How does a helix grip a surface where greasy side chains sit among exposed backbone and charges of both signs? This site on TRAF-interacting protein with FHA domain-containing protein B posed that problem, with hydrophobic residues on its strands and polar loops around them. The structures and binding effects described here were computed, and however plausible, none was measured.

The target sequence: MEKPLTVLRVSLYHPTLGPSAFANVPPRLQHDTSPLLLGRGQDAHLQLQLPRLSRRHLSLEPYLEKGSALLAFCLKALSRKGCVWVNGLTLRYLEQVPLSTVNRVSFSGIQMLVRVEEGTSLEAFVCYFHVSPSPLIYRPEAEETDEWEGISQGQPPPGSG

The starting minibinder, 85 residues long: GYRRQIRLMIRLIKEFQRALEEEDSERVRRLARKLRRALRKFKRMRGEASEEALITFEIIVLSLRFHMRQMGMEEEFERMFREFQ

Co-folded model of the target and the binder:
């Protein structure tokens, strides 16, 4: 490890299950430049034991922009049934969006905040995980996108289900 | 208000991504012009916008660059959208 690694600082929050939703999340995970898979399945690099989570739910994918010496990252949605929300954009199956310095992500009731701190290594990056005691994404529109299961716009009763 | 503008920009970027994937050059050009106008209008509202809206605006511009570069349209991106970086 001759060069500093890009650091992804990842905060996690679940409004109803709380910290127990992330009991198996390590404090630190170093990964090569292949896609980092998040999901419920045994093949996930970050495995979360949540029943609504797909076995392969999303990936964080490093890439090189042409002419750049720095890793960039995109997030790719891998779940067919659930939407992944990133900074106001809803990703459907196989859609992807590049990440900026700070990224608010929501999926299957999970709130995730991803902060990117650039490094110069092209061989690996490192994630530091932190379980937040309080909400990471708080917006009035959150009620309408409660489960991200579809598009319920203009819903008077918050029914939830 | 700026919330309506954000919703419009989100709709437009989604349509733009589909037009790029379908290689529909006329739709790509038309949607690019609509996006540019919407982004300019939002930029004038930045003083009133929430922190979340500003982040969403930044992500939309980043997504434009990402997808246009994958289609070999880097010069078009710079010409049309450089002012928003």
């Amino acid at each position: 490890m001759e060069k500093p690694l890009t650091v992804l600082r990842v905060s996690l929050y679940h409004p109803t299950l709380g910290p127990s939703a992330f009991a198996n999340v390590p404090p630190r995970l170093q990964h090569d430049t292949s896609p980092l898979l998040l999901g419920r399945g045994q093949d996930a690099h970050l495995q979360l034991q949540l029943p609504r989570l797909s076995r392969r739910h999303l990936s964080l994918e490093p890439y090189l922009e042409k002419g750049s010496a720095l890793l960039a990252f995109c997030l790719k949605a891998l779940s067919r049934k659930g939407c992944v929300w990133v900074n106001g954009l809803t990703l459907r199956y196989l859609e992807q969006v590049p990440l900026s310095t700070v990224n608010r992500v929501s999926f299957s009731g999970i709130q995730m905040l991803v902060r990117v701190e650039e490094g110069t290594s092209l061989e690996a990056f490192v994630c530091y995980f932190h379980v937040s005691p309080s909400p990471l994404i708080y917006r009035p529109e959150a009620e309408e996108t409660d489960e991200w299961e579809g598009i319920s716009q203009g819903q008077p009763p918050p029914g939830s289900g | 208000g700026y919330r309506r503008q954000i919703r419009l920009m989100i709709r437009l970027i989604k349509e733009f991504q589909r037009a790029l994937e379908e290689e529909d050059s006329e739709r790509v050009r038309r949607l690019a012009r609509k996006l540019r106008r919407a982004l300019r209008k939002f930029k004038r509202m930045r003083g009133e916008a929430s922190e979340e809206a500003l982040i969403t605006f930044e992500i939309i511009v980043l997504s434009l660059r990402f997808h246009m570069r994958q289609m070999g349209m880097e010069e078009e991106f710079e010409r049309m959208f450089r002012e928003f970086q």

The binder met the target with helices 1 and 3. Each round applied one or more swaps to the best design so far.

## Round 1: R3K, E52M, F66G, R69N

On helix 3, F66G removed a ring nestled against target Y63, C74, Q96 and P98, while E52M and R69N replaced the salt-bridge partners of target R104 and E65. R3K changed a helix 1 residue without a steady contact.

The variant scored far below the start and could not be placed reliably on the target. Losing the ring and two charge pairs probably hurt, though their effects could not be separated.

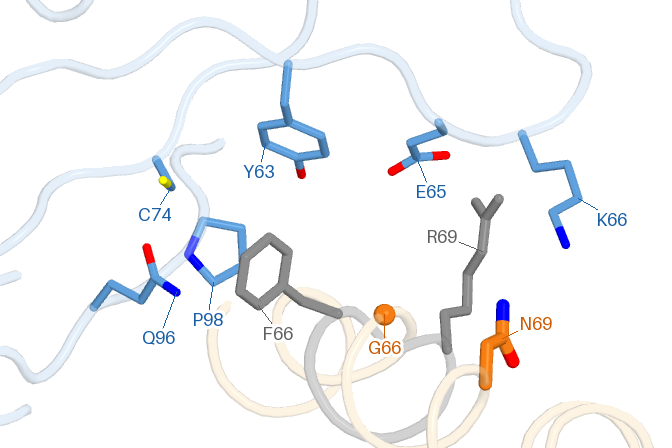
F66G and R69N overlaid on the earlier pose, with old side chains gray, new ones orange, and target Y63, E65, C74, Q96 and P98 blue. Throughout, dashed lines are the polar contacts of just the one model drawn; the text counts only contacts that most of the models share.

## Round 2: K14L, R18K, I59V, R65P

K14L replaced a lysine that engaged target E95 and the T90 backbone, and R18K altered a positive charge near target R92. On helix 3, I59V trimmed a side chain touching target N87, L89 and S100, and R65P removed a salt bridge to target E65.

The calculation strongly disfavored the set, leaving its placement uncertain. Lost charge pairs and a helix-disrupting proline were both plausible causes.

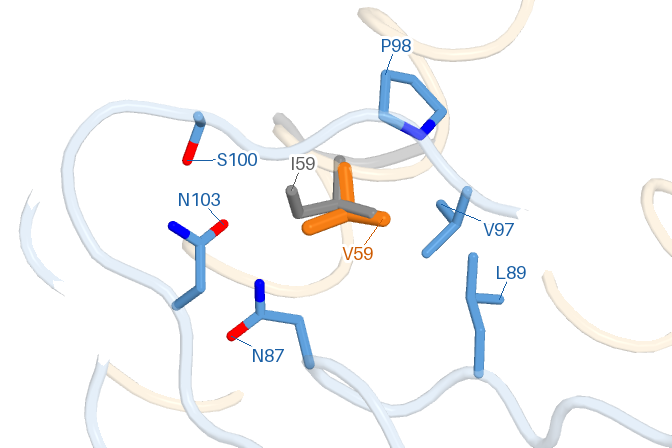
I59V overlaid on the earlier pose, beside target N87, L89 and S100.

## Round 3: E52Y, I60F

E52Y and I60F put two aromatic rings on helix 3. E52 had paired with target R104, while I60 only grazed target L89.

This design fell far below the start, with no dependable pose. The missing charge or the added bulk may have been responsible.

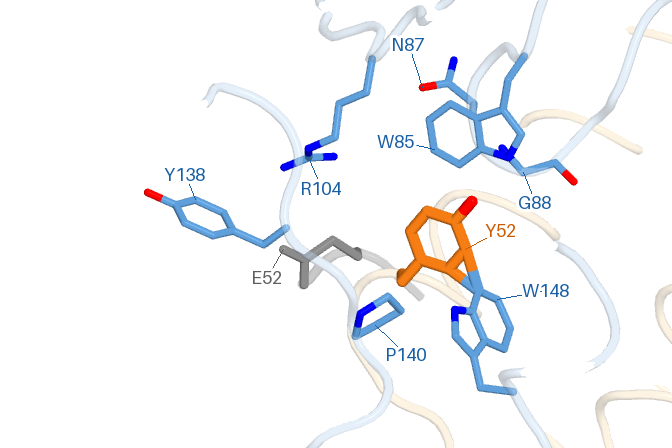
E52Y with target W85, N87, R104 and W148.

## Round 4: T56S

T56S took one methyl group from a helix 3 threonine that hydrogen-bonded to the backbone of target N87.

The swap was heavily disfavored, and no clear docking arrangement emerged. Since serine kept the hydroxyl, threonine's branched shape may have been what mattered.

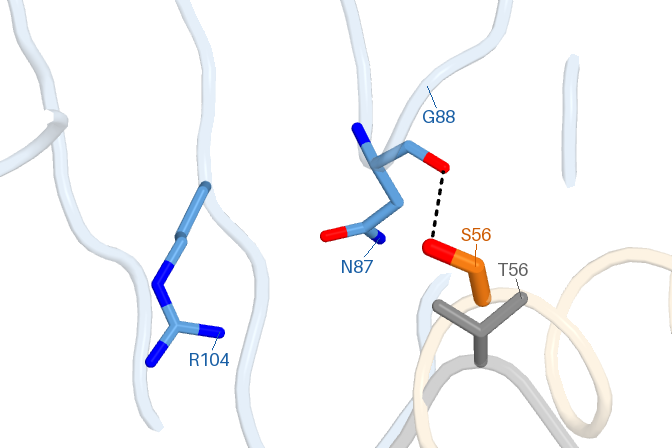
T56S near target N87, G88 and R104.

## Round 5: I55E

I55E placed an acid on helix 3, where isoleucine had only brushed target N87 and V102.

It scored far above the start and became the best design so far. E55 formed a salt bridge with target R104, binder E52 stopped packing against that arginine, and binder I59 reached target V97. An underused hydrophobic position was apparently better spent on a complementary charge.

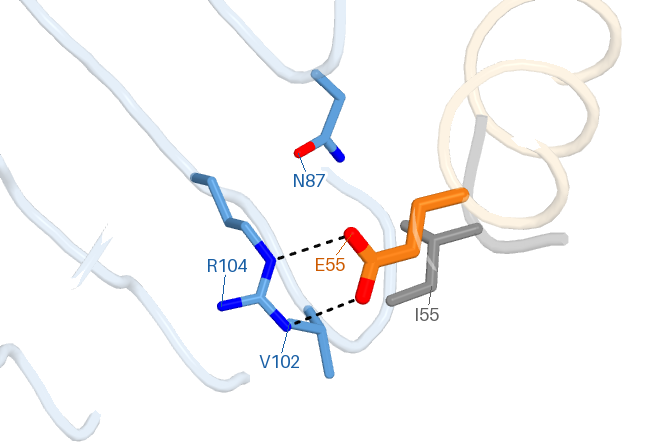
I55E beside target N87, V102 and R104.

## Round 6: S63I

Binder S63, on helix 3, made only glancing contact with target V97 and P98. S63I made it larger and hydrophobic.

The calculation strongly disfavored the swap and found no reliable placement. Isoleucine suited those neighbors chemically, but perhaps lacked room with the helix seated as it was.

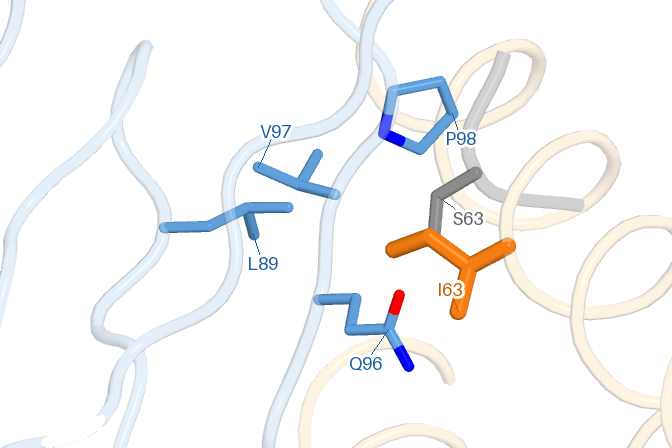
S63I among target L89, Q96, V97 and P98.

## Round 7: R65V

R65V exchanged the long helix 3 arginine that paired with target E65 for a short, neutral side chain.

The result scored far below the best design so far. Valine found no steady partner and the binder shifted, suggesting that the salt bridge had helped position the helix.

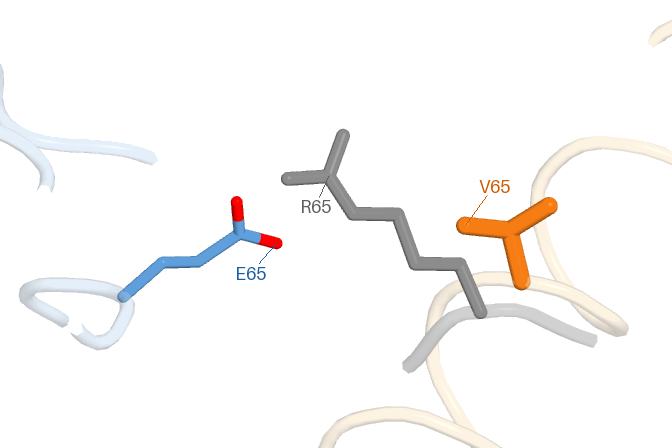
R65V and target E65.

## Round 8: I59T

Binder I59 rested against target N87, L89 and V97. I59T kept a branched side chain on helix 3 but shortened it and added a hydroxyl.

The swap was favored and carried forward. T59 packed against target N87 and hydrogen-bonded to it, probably suiting that polar neighbor better than pure hydrocarbon had. Binder I60 also settled onto target L89, while binder R3 lost a salt bridge to target E143.

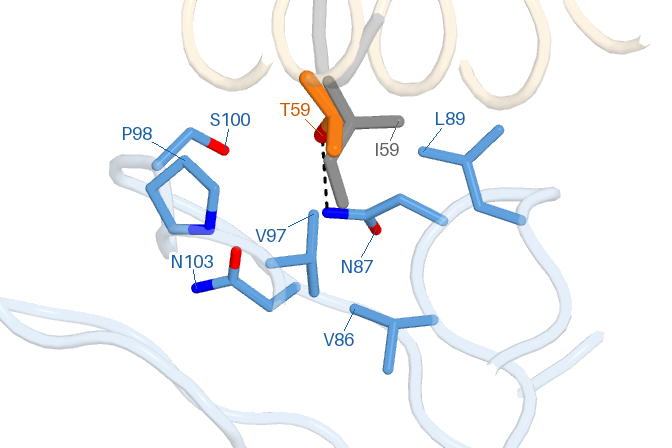
I59T with target N87, L89 and V97.

## Round 9: L62V

L62V shortened a helix 3 leucine lying across target P98 and S100.

It scored far below the best design so far. Valine retained only the P98 contact, and binder I60 left target L89. Gains between binder I10 and target G88, and binder E52 and target R104, did not compensate. Valine's shorter reach or weaker preference for helices could explain the drop.

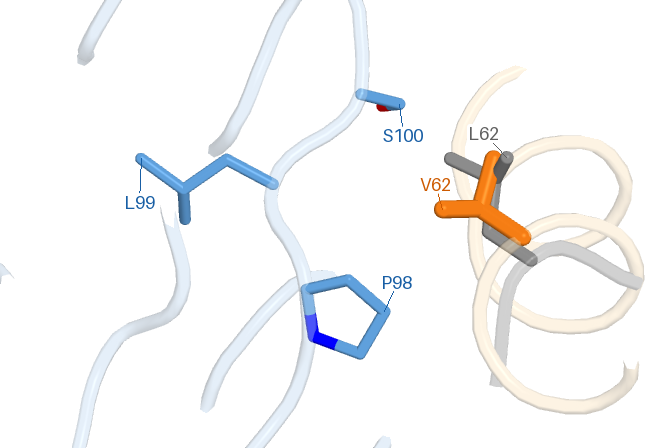
L62V beside target P98, L99 and S100.

## Round 10: I10V, E21R

Both swaps lay on helix 1. I10V trimmed a residue touching target L89, and E21R reversed a charge that had no steady partner.

The pair scored above the best design so far and was kept. V10 still met L89, and R21 just reached target E95. A positive charge near that acid may have helped, but neither swap was tested alone.

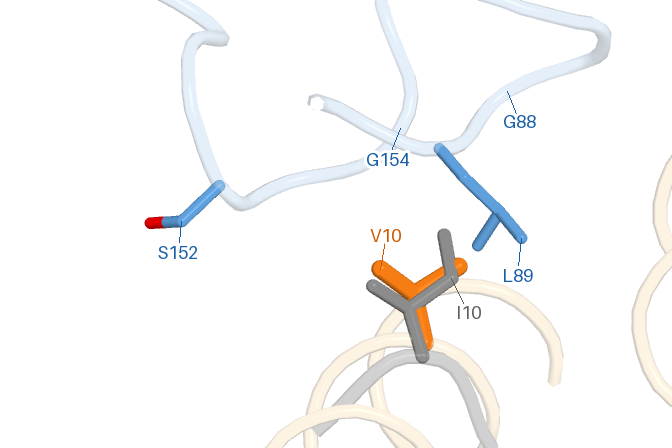
I10V near target G88 and L89.

## Round 11: Q70R

Q70R added a positive charge on helix 3, where glutamine had skimmed target Q96.

The variant scored about level and was not retained. Arginine made only faint contact with target Y63, so this position seemed peripheral.

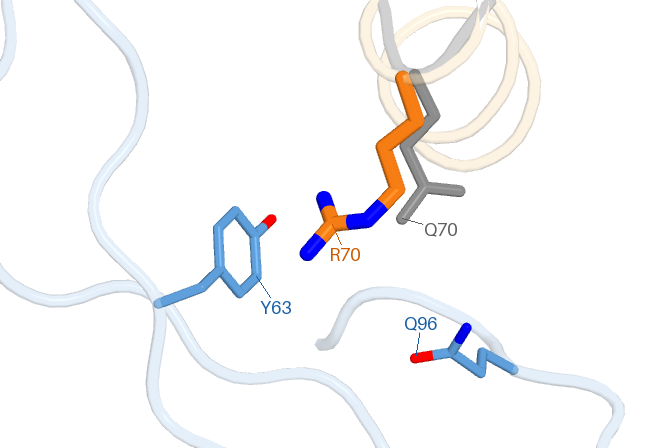
Q70R with target Y63 and Q96.

## Round 12: I6V, K14R, T56V, S63I

On helix 1, I6V changed a residue with no steady contact, and K14R replaced the lysine holding target E95 and the T90 backbone. On helix 3, T56V removed the hydroxyl at the target's N87 backbone, and S63I again enlarged the serine near target V97 and P98.

The calculation favored the combination, making it the best design so far. The binder shifted, and R14 kept lysine's partners while adding a salt bridge to target D146 and packing against target R92 despite their like charges. Binder V6, R7 and V56 gathered on target W148, with V56 also touching target G88. Binder I63 met target V97, and binder Q17 engaged target E95 and the Q96 backbone.

In exchange, binder T59 lost its packing and side-chain hydrogen bond with target N87, and binder L62 left target P98. The new seating may have made room for I63, which had been disfavored alone, but no single swap could take the credit.

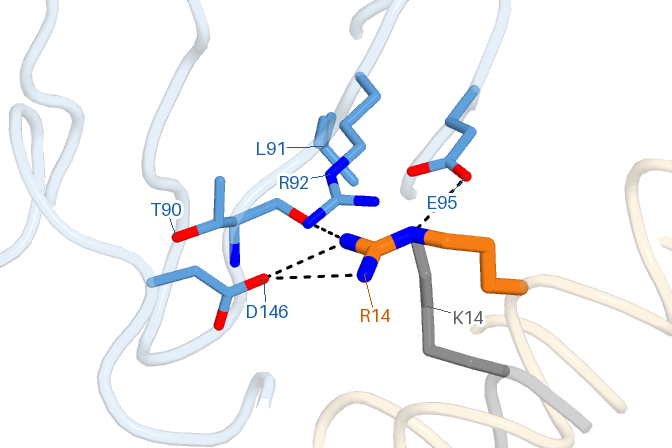
K14R among target T90, R92, E95 and D146.

## Round 13: R14K, V56T, T59S, I63S

R14K, V56T and I63S restored starting residues at positions touching, among others, target D146, W148 and V97, respectively. T59S trimmed a threonine that contacted target L89 and the N87 backbone.

This set scored far below the best design so far. The pose moved and some early hydrogen bonds returned, but K14 missed D146, both serines made only light contact, and binder positions 6, 7 and 56 let go of W148. The recovered bonds apparently could not replace the lost packing and charge pair.

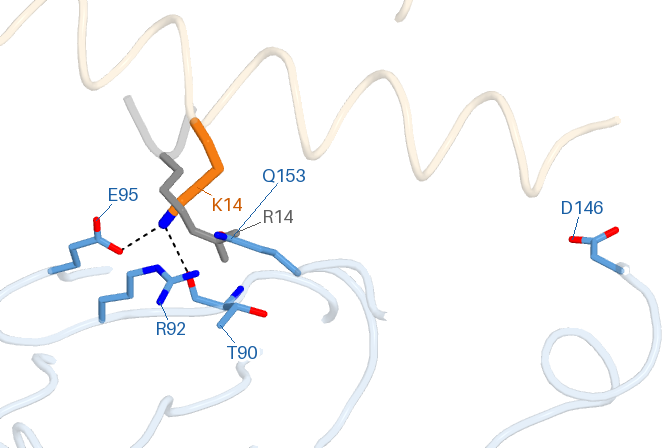
R14K with target T90, R92, E95 and D146.

## Round 14: F66I

F66I put a branched aliphatic side chain in place of the helix 3 ring contacting target Y63, C74, Q96 and P98.

The calculation disfavored it by a wide margin. The binder adopted a different pose, with I66 against target Q49. Hydrophobicity alone seemed insufficient for the original patch, which probably needed a broad, flat ring.

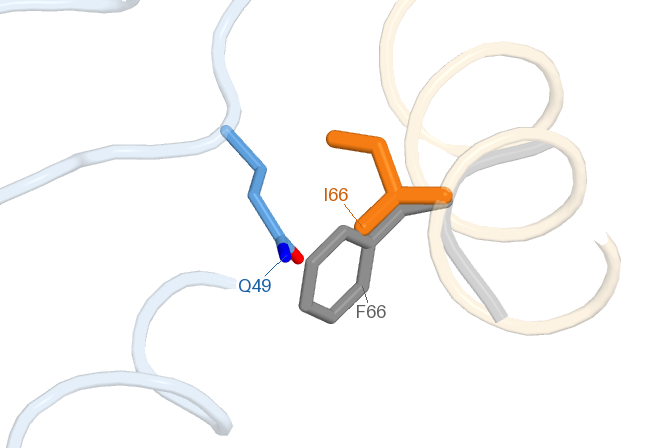
F66I and target Q49, with the old binder overlaid on the new pose.

## Round 15: Q17A, E52W, I63L, F66Y

Q17A removed the helix 1 amide beside target E95 and Q96, and E52W enlarged a residue grazing target R139. I63L reshaped the contact with target V97, while F66Y added a hydroxyl to the ring by target Y63 and C74.

Together they scored far below the best design so far. W52 bonded to the target's G88 backbone, L63 added target P98, and Y66 bonded to target Q96 but lost C74. The binder shifted, A17 had no partner, and binder V6 and R7 left target W148. Loosening helix 1 may have outweighed the gains.

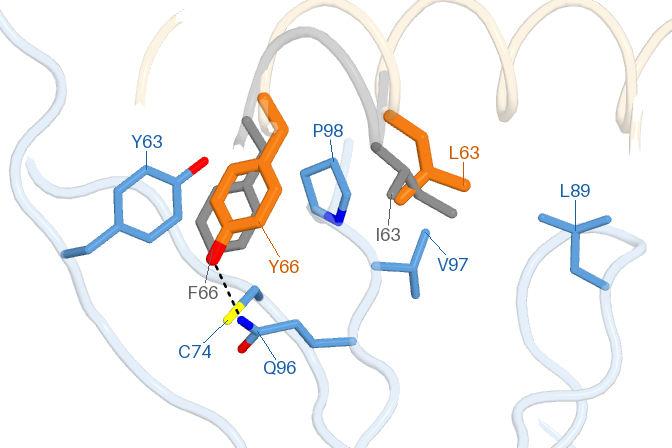
F66Y and I63L among target Y63, C74, Q96, V97 and P98.

## Round 16: R4V, Q17H, A53P, R65I

R4V changed a helix 1 residue with no steady contact, and Q17H replaced the partner of target E95 and Q96. On helix 3, A53P altered a residue against target W148, and R65I removed a salt bridge to target E65.

The set was strongly disfavored. H17 bonded to E95 but lost the Q96 backbone, P53 stayed on W148, and I65 had no partner. Helix 1 also lost packing against target L94, E95 and W148. The missing salt bridge was a likely contributor, as in round 7, though proline may also have strained the helix.

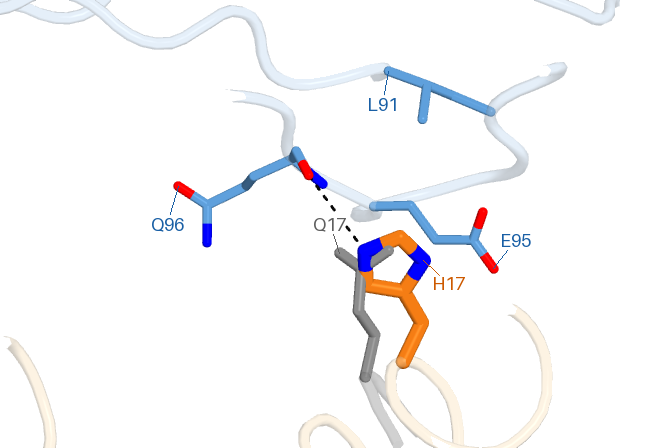
Q17H beside target L91, E95 and Q96.

## Round 17: R14Q

R14Q neutralized the helix 1 arginine that lay against target R92 and engaged target E95, D146 and the T90 backbone.

It scored far below the best design so far. Glutamine kept only the R92 packing, and binder R7 lost target W148. Any relief from charge repulsion was apparently small beside the lost salt bridges and hydrogen bond.

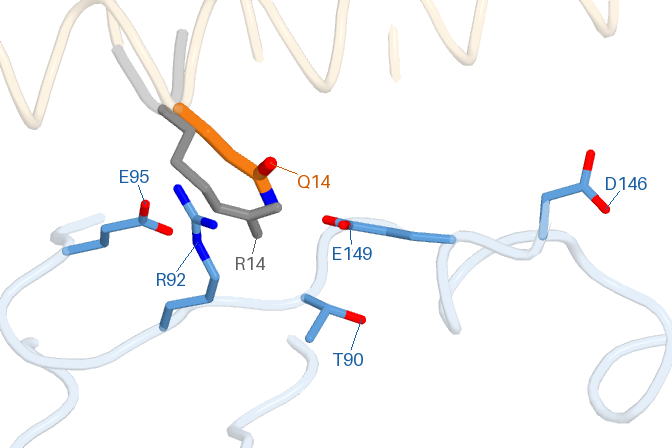
R14Q with target T90, R92, E95 and D146.

## What the target wanted

The round 12 design was the overall best and scored far above the start, with a confidently predicted interface. It carried I6V, I10V, K14R, E21R, I55E, T56V, I59T and S63I.

Its sequence: GYRRQVRLMVRLIREFQRALREEDSERVRRLARKLRRALRKFKRMRGEASEEALEVFETIVLILRFHMRQMGMEEEFERMFREFQ

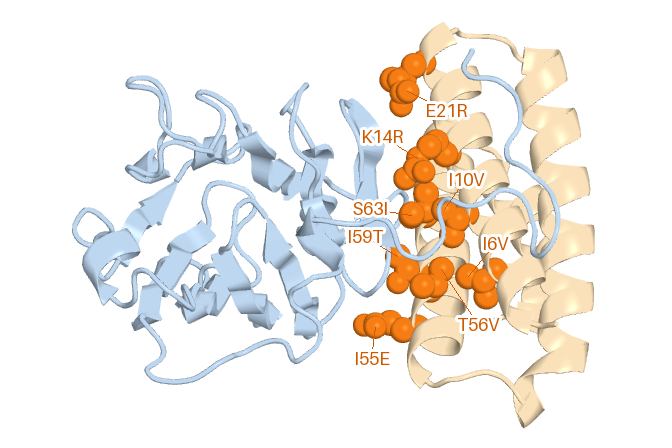
The final complex, with the target pale blue, the binder pale orange, and side chains changed from the start as orange spheres.

The predictions favored hydrophobic packing framed by complementary charges. On helix 3, that meant phenylalanine at 66 against target Y63, C74, Q96 and P98, an acid at 55 for target R104, and arginine at 65 for target E65, joined by binder R69. Threonine at 59 suited the boundary between target N87 and L89. On helix 1, they favored a long positive side chain at 14, where arginine reached target E95, D146 and the T90 backbone, with binder Q17 bonding to the target's Q96 backbone nearby.

Other features were favored only in combination: valines at binder positions 6, 10 and 56 around target W148, and isoleucine at 63 against target V97. The calculation argued against removing the charge at binder position 14 or 65, giving up the ring at 66 and, in the earlier pose, shrinking 56 to serine, shortening 62 to valine or placing isoleucine at 63 on its own.